A helical surface that mixes exposed hydrophobic side chains with charged ones poses a double problem: a binder has to cover the greasy patches without leaving a buried charge unpaired. Here that surface belongs to an EAL domain-containing protein from Vibrio, and the binder is a nanobody. All structures below are modelled, so every effect on binding is a prediction rather than a measurement.

Target sequence: MKVTYNTVDDPVQELVEIDPDGWAFIKYDGFIFKGVYQPIFDRAGRIVAYEGLARITDMDGAVISPEEYLKPIRQNHKGLMLFFLITGKVHFINFSKFSSGSVSLFVNAPPCVFNTLGNISGAIEQLLIRLKMLGIPRESVVYEIMEDSNSEMSLMAQGIENLKQVNIRVALDDFGSMHCDMTRVKRHQVDIVKIDKTLIQNAEENKAQLLEVIEYCRSKNIKIVAEGIETHEQKAQMMKLGIDFFQGYFMGRPTPAKTIIPK

Starting nanobody: DVQLVESGGGLVQAGGSLRLSCAASGFTFSYYYDYWGRQAPGKGREWVSGIYSQDGGMAYASSVKGRFTISRDNAKNTLYLQMNNLKPEDTALYYCARFVFLKYFKVKDYWGQGTQVTVSS

The predicted pose of the binder on its target:
């Protein structure tokens, strides 16, 4: 899908509604899109970022996972771009209200977003204008590449480079899953790698793979997030390996924005 | 060498109008986003309205849409904000800003010093 933005016409902005507690959501195509936010902690236990996660319901209140919503549209670039625009708008508006200016926001972006930002004239400038309009420092934004077996490395590479040039960071998700190995880490030239919980749950069995990715990332000044931390022992193991950041239910669950800053 | 200078602020009764001007000088870039912001006493900064140099696209904060009109005179290198039906909550220091896009996606911000608008009830 080719999505054209200009500073006058922002059709996603017209869809924004505010709940009674003052938080943004969007109704679109029979669904309600809300945001929840999961904290990411540094080695000192301080919150340094939140990951924005979509909470999608139909008009009857039935919960639809982002995976279920995205599955029928994986090959529909217009649908993927619209999903990105809707969820991103919700997350950025809410983040602009709850951020103290010292934390970052991770926003999930399908591969076609990076192709657009690298190869469509004016796309990166319109992104920067939208961030300016919301008062969001671009340095606080991290785009997390959504897993997609369909990714084109050369088509994404220019978008990732363009983002780096304007100090917007890029993260690669699910290292150690079926869809992400050292080849993808080396190929995408990202700022952050997120290690899948399955590697962490079996850290001793996966020690060689963990050390490989850690050593590579350290050599390239790439930061690492250990996700799915469920116990203090898992956190302690990752701390000993030199991991930079931590996320998981032991640390903190995804929560609505109102629980981050009471009204 | 580069400068943004606001003018046109003042005291006005509720329901009245003011026109703010922002004269830009020393700029040689053709690729930029001009906007007005404001800061009310005891509040943070709020983006009000902007206009993009490439397509002339205009946008407004919901609090001012329908009441304020942004415009730009390229020959005079001057940005305007026509403010109608002013309300006491519009009282603020109004500033203009230029967000410049440079080659290789480098960016630079410029701000004016601001002009005070006070709306009496």
């Amino acid at each position: 899908m080719k999505v054209t933005y200009n500073t006058v016409d922002d059709p996603v902005q017209e869809l924004v509604e505010i709940d009674p507690d003052g938080w943004a959501f969007i109704k679109y195509d029979g669904f309600i899109f809300k945001g929840v936010y999961q904290p990411i902690f540094d080695r000192a236990g301080r919150i340094v970022a939140y990951e924005g996660l979509a909470r999608i319901t139909d008009m009857d209140g039935a919960v639809i996972s982002p995976e279920e919503y995205l599955k029928p549209i994986r090959q529909n670039h217009k649908g993927l771009m619209l999903f990105f625009l809707i969820t991103g708008k919700v997350h950025f508006i809410n983040f602009s209200k709850f951020s103290s200016g010292s934390v970052s926001l991770f926003v999930n972006a399908p591969p076609c977003v990076f192709n657009t930002l690298g190869n469509i004239s004016g796309a990166i400038e319109q992104l920067l204008i939208r961030l300016k309009m919301l008062g969001i420092p671009r340095e606080s934004v991290v785009y997390e590449i959504m897993e997609d077996s369909n990714s084109e490395m050369s088509l994404m590479a220019q978008g990732i480079e363009n983002l780096k040039q304007v100090n917007i960071r890029v993260a690669l998700d699910d290292f150690g899953s079926m869809h992400c190995d050292m080849t993808r880490v080396k190929r995408h030239q990202v700022d952050i790698v997120k290690i899948d919980k399955t590697l962490i749950q079996n850290a001793e069995e996966n020690k060689a793979q963990l050390l490989e990715v850690i050593e590579y990332c350290r050599s390239k000044n790439i930061k690492i997030v250990a996700e799915g931390i469920e116990t203090h022992e898992q956190k302690a193991q990752m701390m000993k390996l030199g991991i930079d950041f931590f996320q998981g239910y032991f640390m903190g669950r995804p929560t609505p924005a109102k629980t981050i800053i009471p009204k | 060498d580069v400068q943004l200078v606001e003018s046109g602020g003042g005291l006005v009764q509720a329901g009245g109008s003011l026109r703010l001007s922002c004269a830009a000088s020393g700029f040689t870039f053709s690729y930029y986003y001009d906007y007005w912001g404001r800061q009310a006493p005891g509040k943070g900064r709020e983006w009000v309205s902007g206009i993009y140099s490439q397509d002339g696209g205009m946008a407004y904060a919901s609090s001012v849409k329908g009441r304020f009109t942004i415009s730009r005179d390229n020959a005079k290198n001057t940005l305007y904000l026509q403010m109608n039906n002013l309300k006491p909550e519009d009282t603020a220091l109004y500033y203009c800003a230029r967000f410049v896009f440079l080659k290789y996606f480098k960016v630079k911000d410029y701000w004016g010093q601001g002009t005070q608008v006070t709306v009496s009830s």

Numbering runs sequentially along each chain and follows no antibody scheme. Each step edits the parent sequence, meaning the best nanobody so far, and is compared with it.

## Step 1: position 105

With leucine in place of Phe105 in CDR3, predicted binding is much stronger. Phenylalanine lies against the target's Ile124, Asn162 and Gln165, while leucine keeps only the last two. The smaller side chain may fit more comfortably, though the contacts alone do not explain the gain. The edit joins the parent sequence.

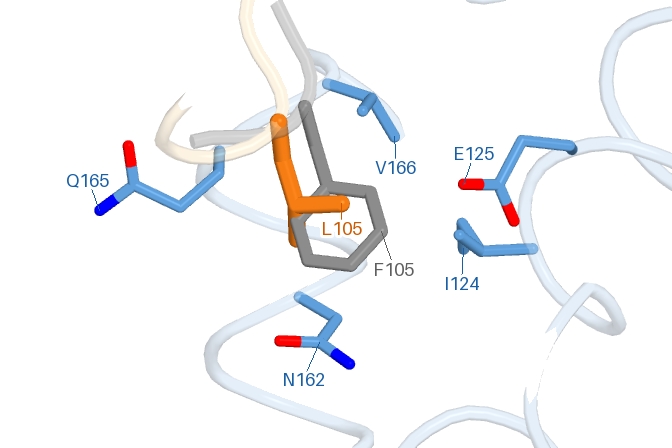
Leucine (orange) in place of Phe105 (gray), with target residues in blue, including Ile124, Asn162 and Gln165. Only one of the repeated predictions is pictured each time, with dashes for its possible hydrogen bonds; some don't hold up in repeat predictions, and the text doesn't count them.

## Step 2: positions 31, 57 and 107

Leucine in place of Tyr31, aspartate in place of Gly57 and isoleucine in place of Val107, one edit per CDR, are together predicted to be strongly deleterious. In the parent sequence, Gly57 makes a backbone hydrogen bond to target Thr7, and the other two only graze the target. The variant has no reliable pose, leaving the cause open.

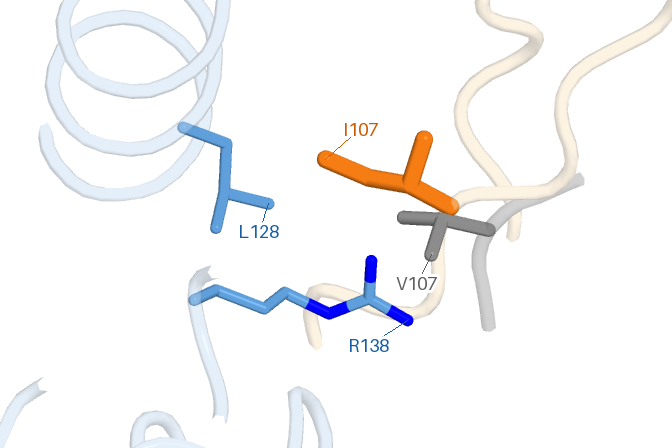
Isoleucine in place of Val107, overlaid on the parent pose near target Leu128 and Arg138.

## Step 3: position 107

Aspartate in place of Val107 makes the nanobody much less likely to bind, by the model. Valine brushes target Leu128 and Arg138. A carboxylate could in principle pair with that arginine, but in this background no dependable complex emerges, and valine stays.

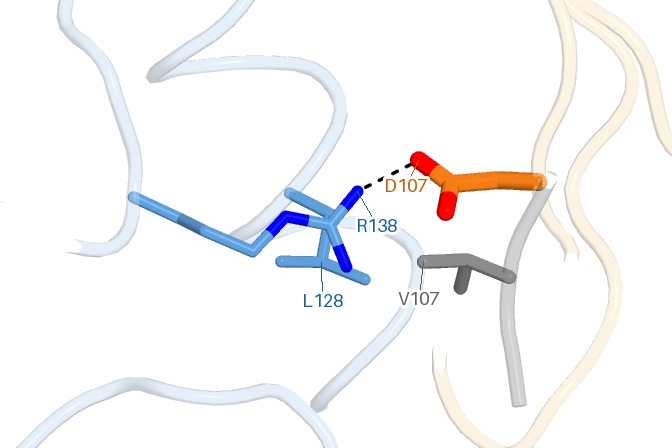
Aspartate in place of Val107, with target Leu128 and Arg138.

## Step 4: position 52

Serine in place of Tyr52 in CDR2 gives much weaker predicted binding. The tyrosine rests on target Ile129, and the variant cannot be placed with confidence. Serine is probably too short to cover that hydrophobic side chain.

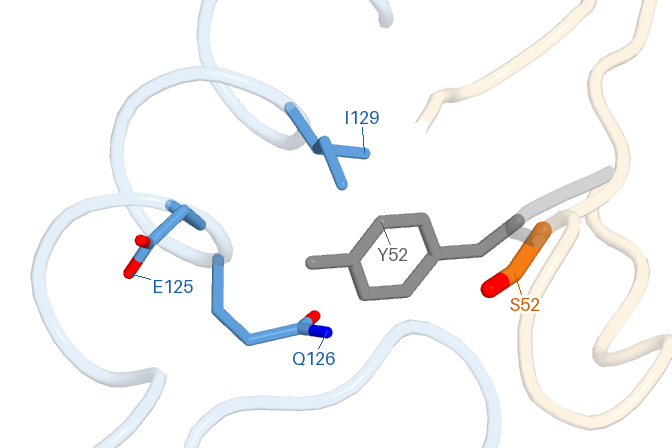
Serine in place of Tyr52, overlaid on the parent pose near target Glu125, Gln126 and Ile129.

## Step 5: positions 29, 52 and 58

Serine in place of both Phe29 and Tyr52, with threonine in place of Met58, is predicted to be highly deleterious. Position 29 in CDR1 has no stable contact either way, while CDR2 loses its hold on target Ile129 and methionine's light touch on Thr7 and Val8. The nanobody shifts: its Tyr33 leaves target Ile129 for Lys132 and Met133, and its Tyr35 hydrogen-bonds to that lysine. These gains apparently fail to compensate.

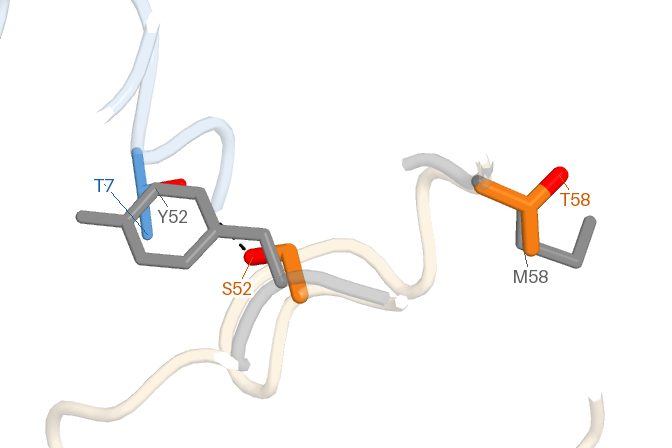
Serine in place of Tyr52 and threonine in place of Met58 near target Thr7, with the parent overlaid on the new pose.

## Step 6: positions 57, 59 and 109

With histidine in place of Gly57, valine in place of Ala59 and tyrosine in place of Asp109, predicted binding is far weaker. No trustworthy pose results. Tyrosine cannot reproduce the salt bridge from CDR3's Asp109 to target Lys132, but added CDR2 bulk near target Thr7 and Met133 could also be responsible.

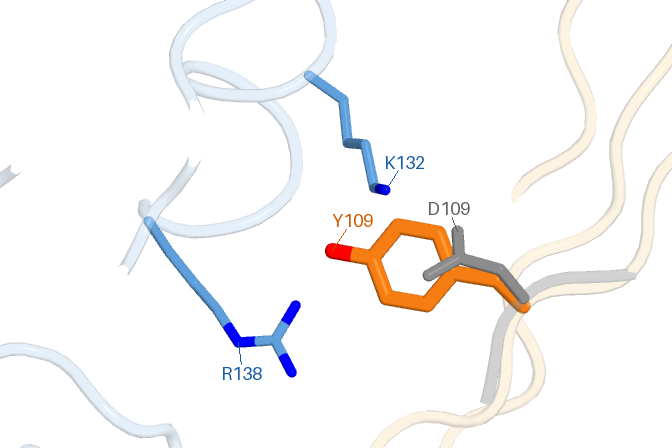
Tyrosine in place of Asp109, overlaid on the parent pose near target Lys132 and Arg138.

## Step 7: positions 31, 55 and 99

A variant with valine in place of Tyr31, methionine in place of Asp55 and asparagine in place of Phe99 is far less likely to bind, by the model. The first two original residues make marginal contacts, whereas Phe99 in CDR3 covers target Leu128 and Lys132. Losing that ring is a plausible cause, though the edits are not separated and the pose is uncertain.

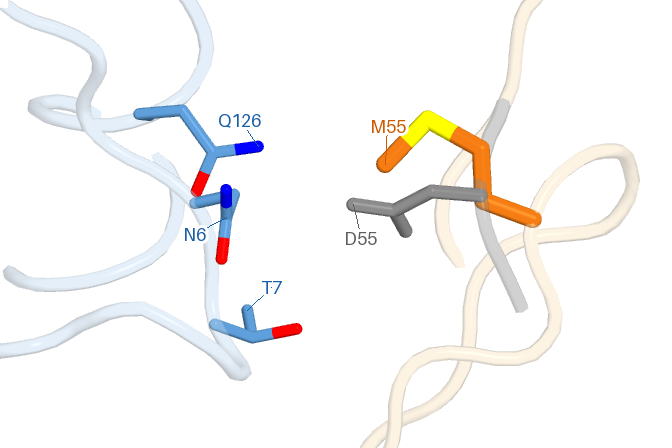
Methionine in place of Asp55, overlaid on the parent pose near target Asn6, Thr7 and Gln126.

## Step 8: positions 57 and 104

Leucine in place of Gly57 and alanine in place of Tyr104 leave predicted binding much weaker. Glycine's backbone hydrogen bond to target Thr7 gives way to glancing contact with Asn6 and Thr7, while position 104 in CDR3 still skims target Gln165. Glycine may permit a backbone shape that this bond needs.

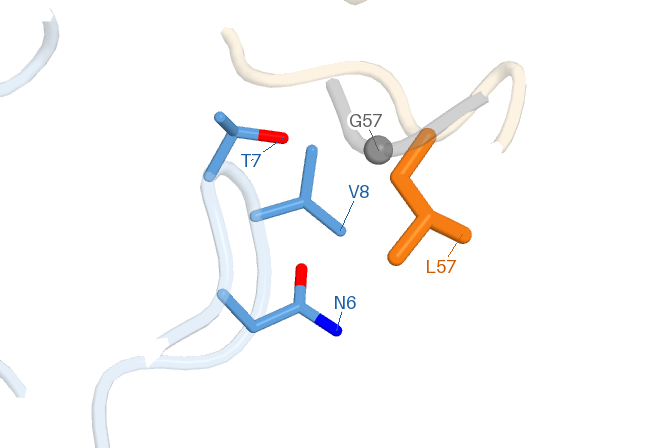
Leucine in place of Gly57, with target Asn6, Thr7 and Val8.

## Step 9: positions 31, 52 and 109

Combining leucine in place of Tyr31, lysine in place of Tyr52 and isoleucine in place of Asp109 is predicted to be severely deleterious. The edits remove the ring on target Ile129 and the acid paired with target Lys132, and no clear pose remains. A more positive binder may suit this basic stretch of helix poorly.

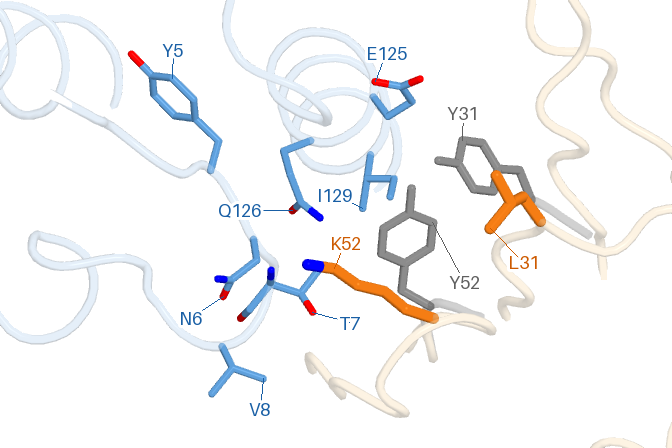
Lysine in place of Tyr52 and leucine in place of Tyr31, overlaid on the parent pose near target Thr7, Glu125 and Ile129.

## Step 10: position 31

Glutamine in place of Tyr31 is predicted to be about neutral. A faint contact with target Glu125 disappears, and the pose shifts so that the binder's Tyr33 trades target Ile129 for Lys132 and Met133, hydrogen-bonding to the lysine's backbone. Either Tyr31 contributes little here or the new contacts offset its loss. The parent sequence is unchanged.

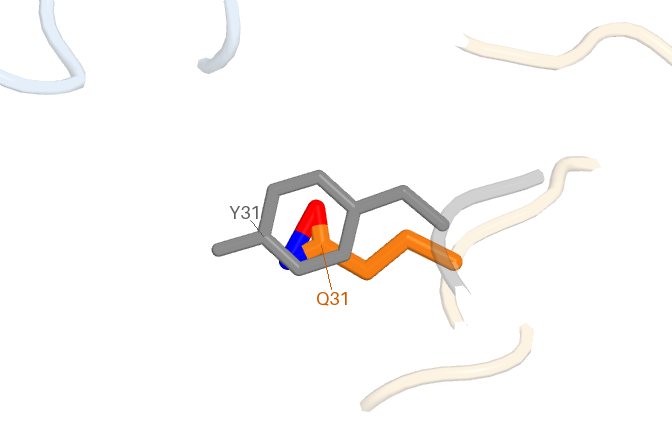
Glutamine in place of Tyr31, with the parent overlaid on the new pose and no target residue near enough to draw.

## Step 11: positions 52 and 105

Given serine in place of Tyr52 and phenylalanine in place of Leu105, predicted binding is far weaker. The parent residues meet target Ile129, Asn162 and Gln165, but the variant has no convincing placement. This agrees with steps 1 and 4, which disfavor each incoming residue separately.

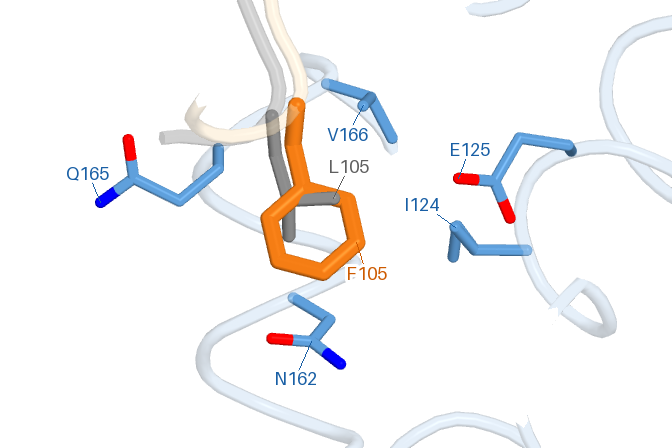
Phenylalanine in place of Leu105, with target Ile124, Asn162 and Gln165.

## Step 12: positions 55, 57 and 59

Glutamine in place of Asp55, isoleucine in place of Gly57 and aspartate in place of Ala59 make binding much less likely, by the model. The pose is unresolved. Branched isoleucine might disturb the backbone bond to target Thr7, or the new charge might sit badly beside target Met133.

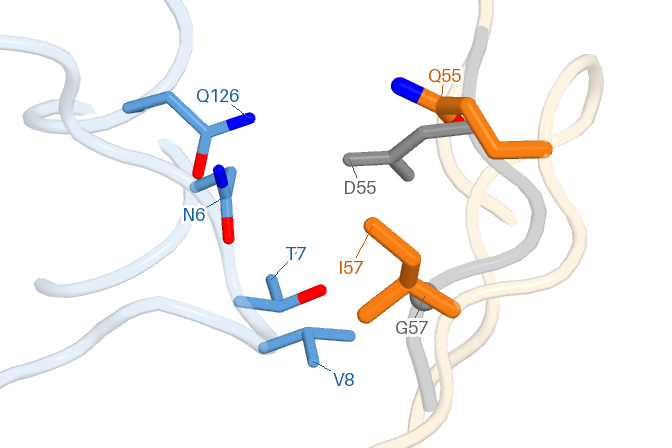
Isoleucine in place of Gly57 and glutamine in place of Asp55, overlaid on the parent pose near target Asn6, Thr7 and Val8.

## Step 13: positions 101, 104 and 105

Lysine in place of Phe101, leucine in place of Tyr104 and threonine in place of Leu105 are jointly predicted to be very deleterious. Phe101 in CDR3 spans target Glu125, Leu128 and Ile129, a largely hydrophobic patch where burying a charge could be costly. Without a credible pose or single edits, that remains an inference.

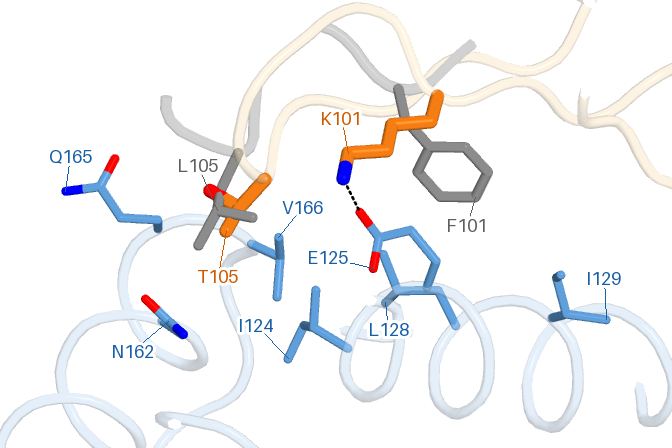
Threonine in place of Leu105 and lysine in place of Phe101, with target Leu128, Ile129, Asn162 and Gln165.

## Step 14: positions 57, 104 and 105

With leucine in place of Gly57, histidine in place of Tyr104 and threonine in place of Leu105, predicted binding is much weaker. Each new residue finds a target partner: leucine meets Val8, histidine hydrogen-bonds to Glu125, and threonine lies against Ile124 and Asn162. These seem not to repay the lost bond to target Thr7 and the lost packing on Gln165.

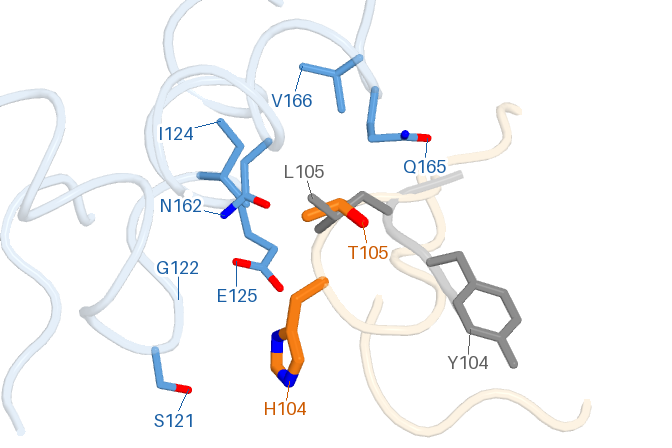
Threonine in place of Leu105 and histidine in place of Tyr104, with target Ile124, Glu125, Asn162 and Gln165.

## Step 15: positions 52, 104 and 107

Glutamate in place of Tyr52, glycine in place of Tyr104 and aspartate in place of Val107 are together predicted to be beneficial. Glu52 lies along target Ile129 and Met133, Asp107 forms a salt bridge with target Arg138, and Gly104 still grazes target Gln165. As the pose shifts, the binder's Tyr31 gains target Gly122 and Gln126 and its Tyr33 gains Lys132, while its Trp47 leaves Met133 and its Phe99 leaves Leu128.

The same aspartate fares badly alone in step 3, so the accompanying edits may let it reach the arginine. All three enter the parent sequence.

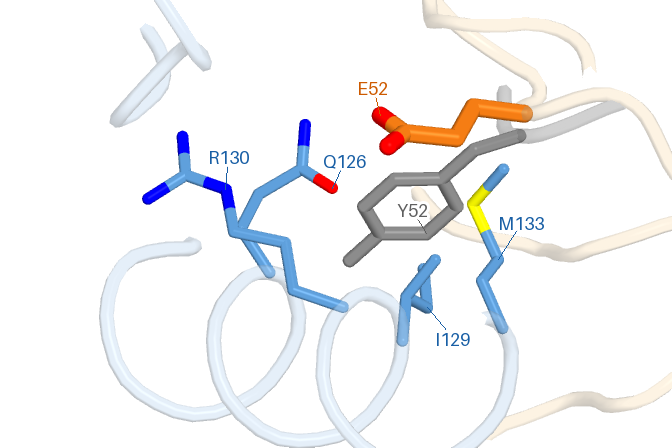
Glutamate in place of Tyr52 near target Ile129, Arg130 and Met133, with the parent overlaid on the new pose.

## Step 16: positions 32 and 55

Phenylalanine in place of Tyr32 and tyrosine in place of Asp55 make predicted binding stronger. Position 32 in CDR1 keeps its slight contact with target Ile129. In CDR2, where aspartate only brushes target Tyr5, the new ring settles against Asp9 and Gln126, and the binder's Tyr31 releases that glutamine. The added packing is a likely contributor, though neither edit is tested alone. Both are kept.

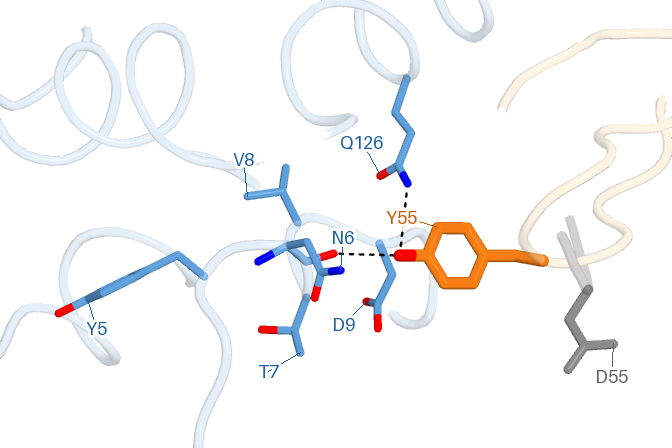
Tyrosine in place of Asp55, with target Tyr5, Asp9 and Gln126.

## What the target wants

The best design overall carries the edits of steps 1, 15 and 16. Its modelled interface is confident, and its predicted binding is much stronger than that of the start.

Final nanobody: DVQLVESGGGLVQAGGSLRLSCAASGFTFSYFYDYWGRQAPGKGREWVSGIESQYGGMAYASSVKGRFTISRDNAKNTLYLQMNNLKPEDTALYYCARFVFLKGLKDKDYWGQGTQVTVSS

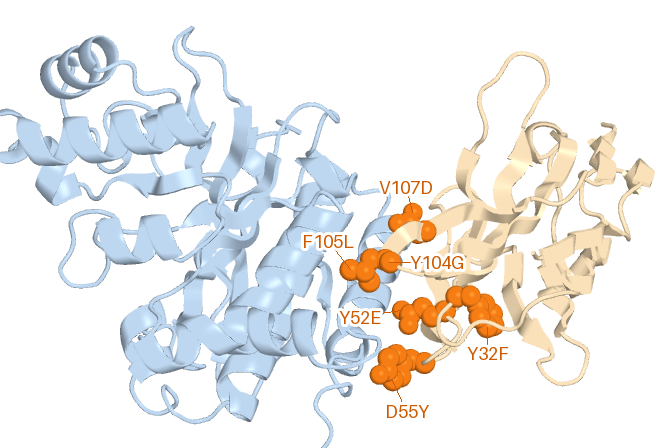
The final complex, with the target pale blue, the binder pale orange and side chains that differ from the start as orange spheres.

The predictions favor aromatic cover for the target helix from Glu125 to Met133, supplied by the binder's Tyr33, Tyr35, Phe99 and Phe101, with Tyr31 at the edge. They favor acids at binder positions 109 and 107, paired with target Lys132 and Arg138, although Asp107 is favored only alongside Glu52 and Gly104. Leucine is preferred to phenylalanine at 105, position 52 appears to need enough reach to cover target Ile129, and tyrosine at 55, tested with Phe32, extends the interface.

By the same predictions, avoid serine at 52. Be wary too of replacing Gly57 or Asp109, or of putting polar residues at 99 and 101, though that evidence comes only from combined edits.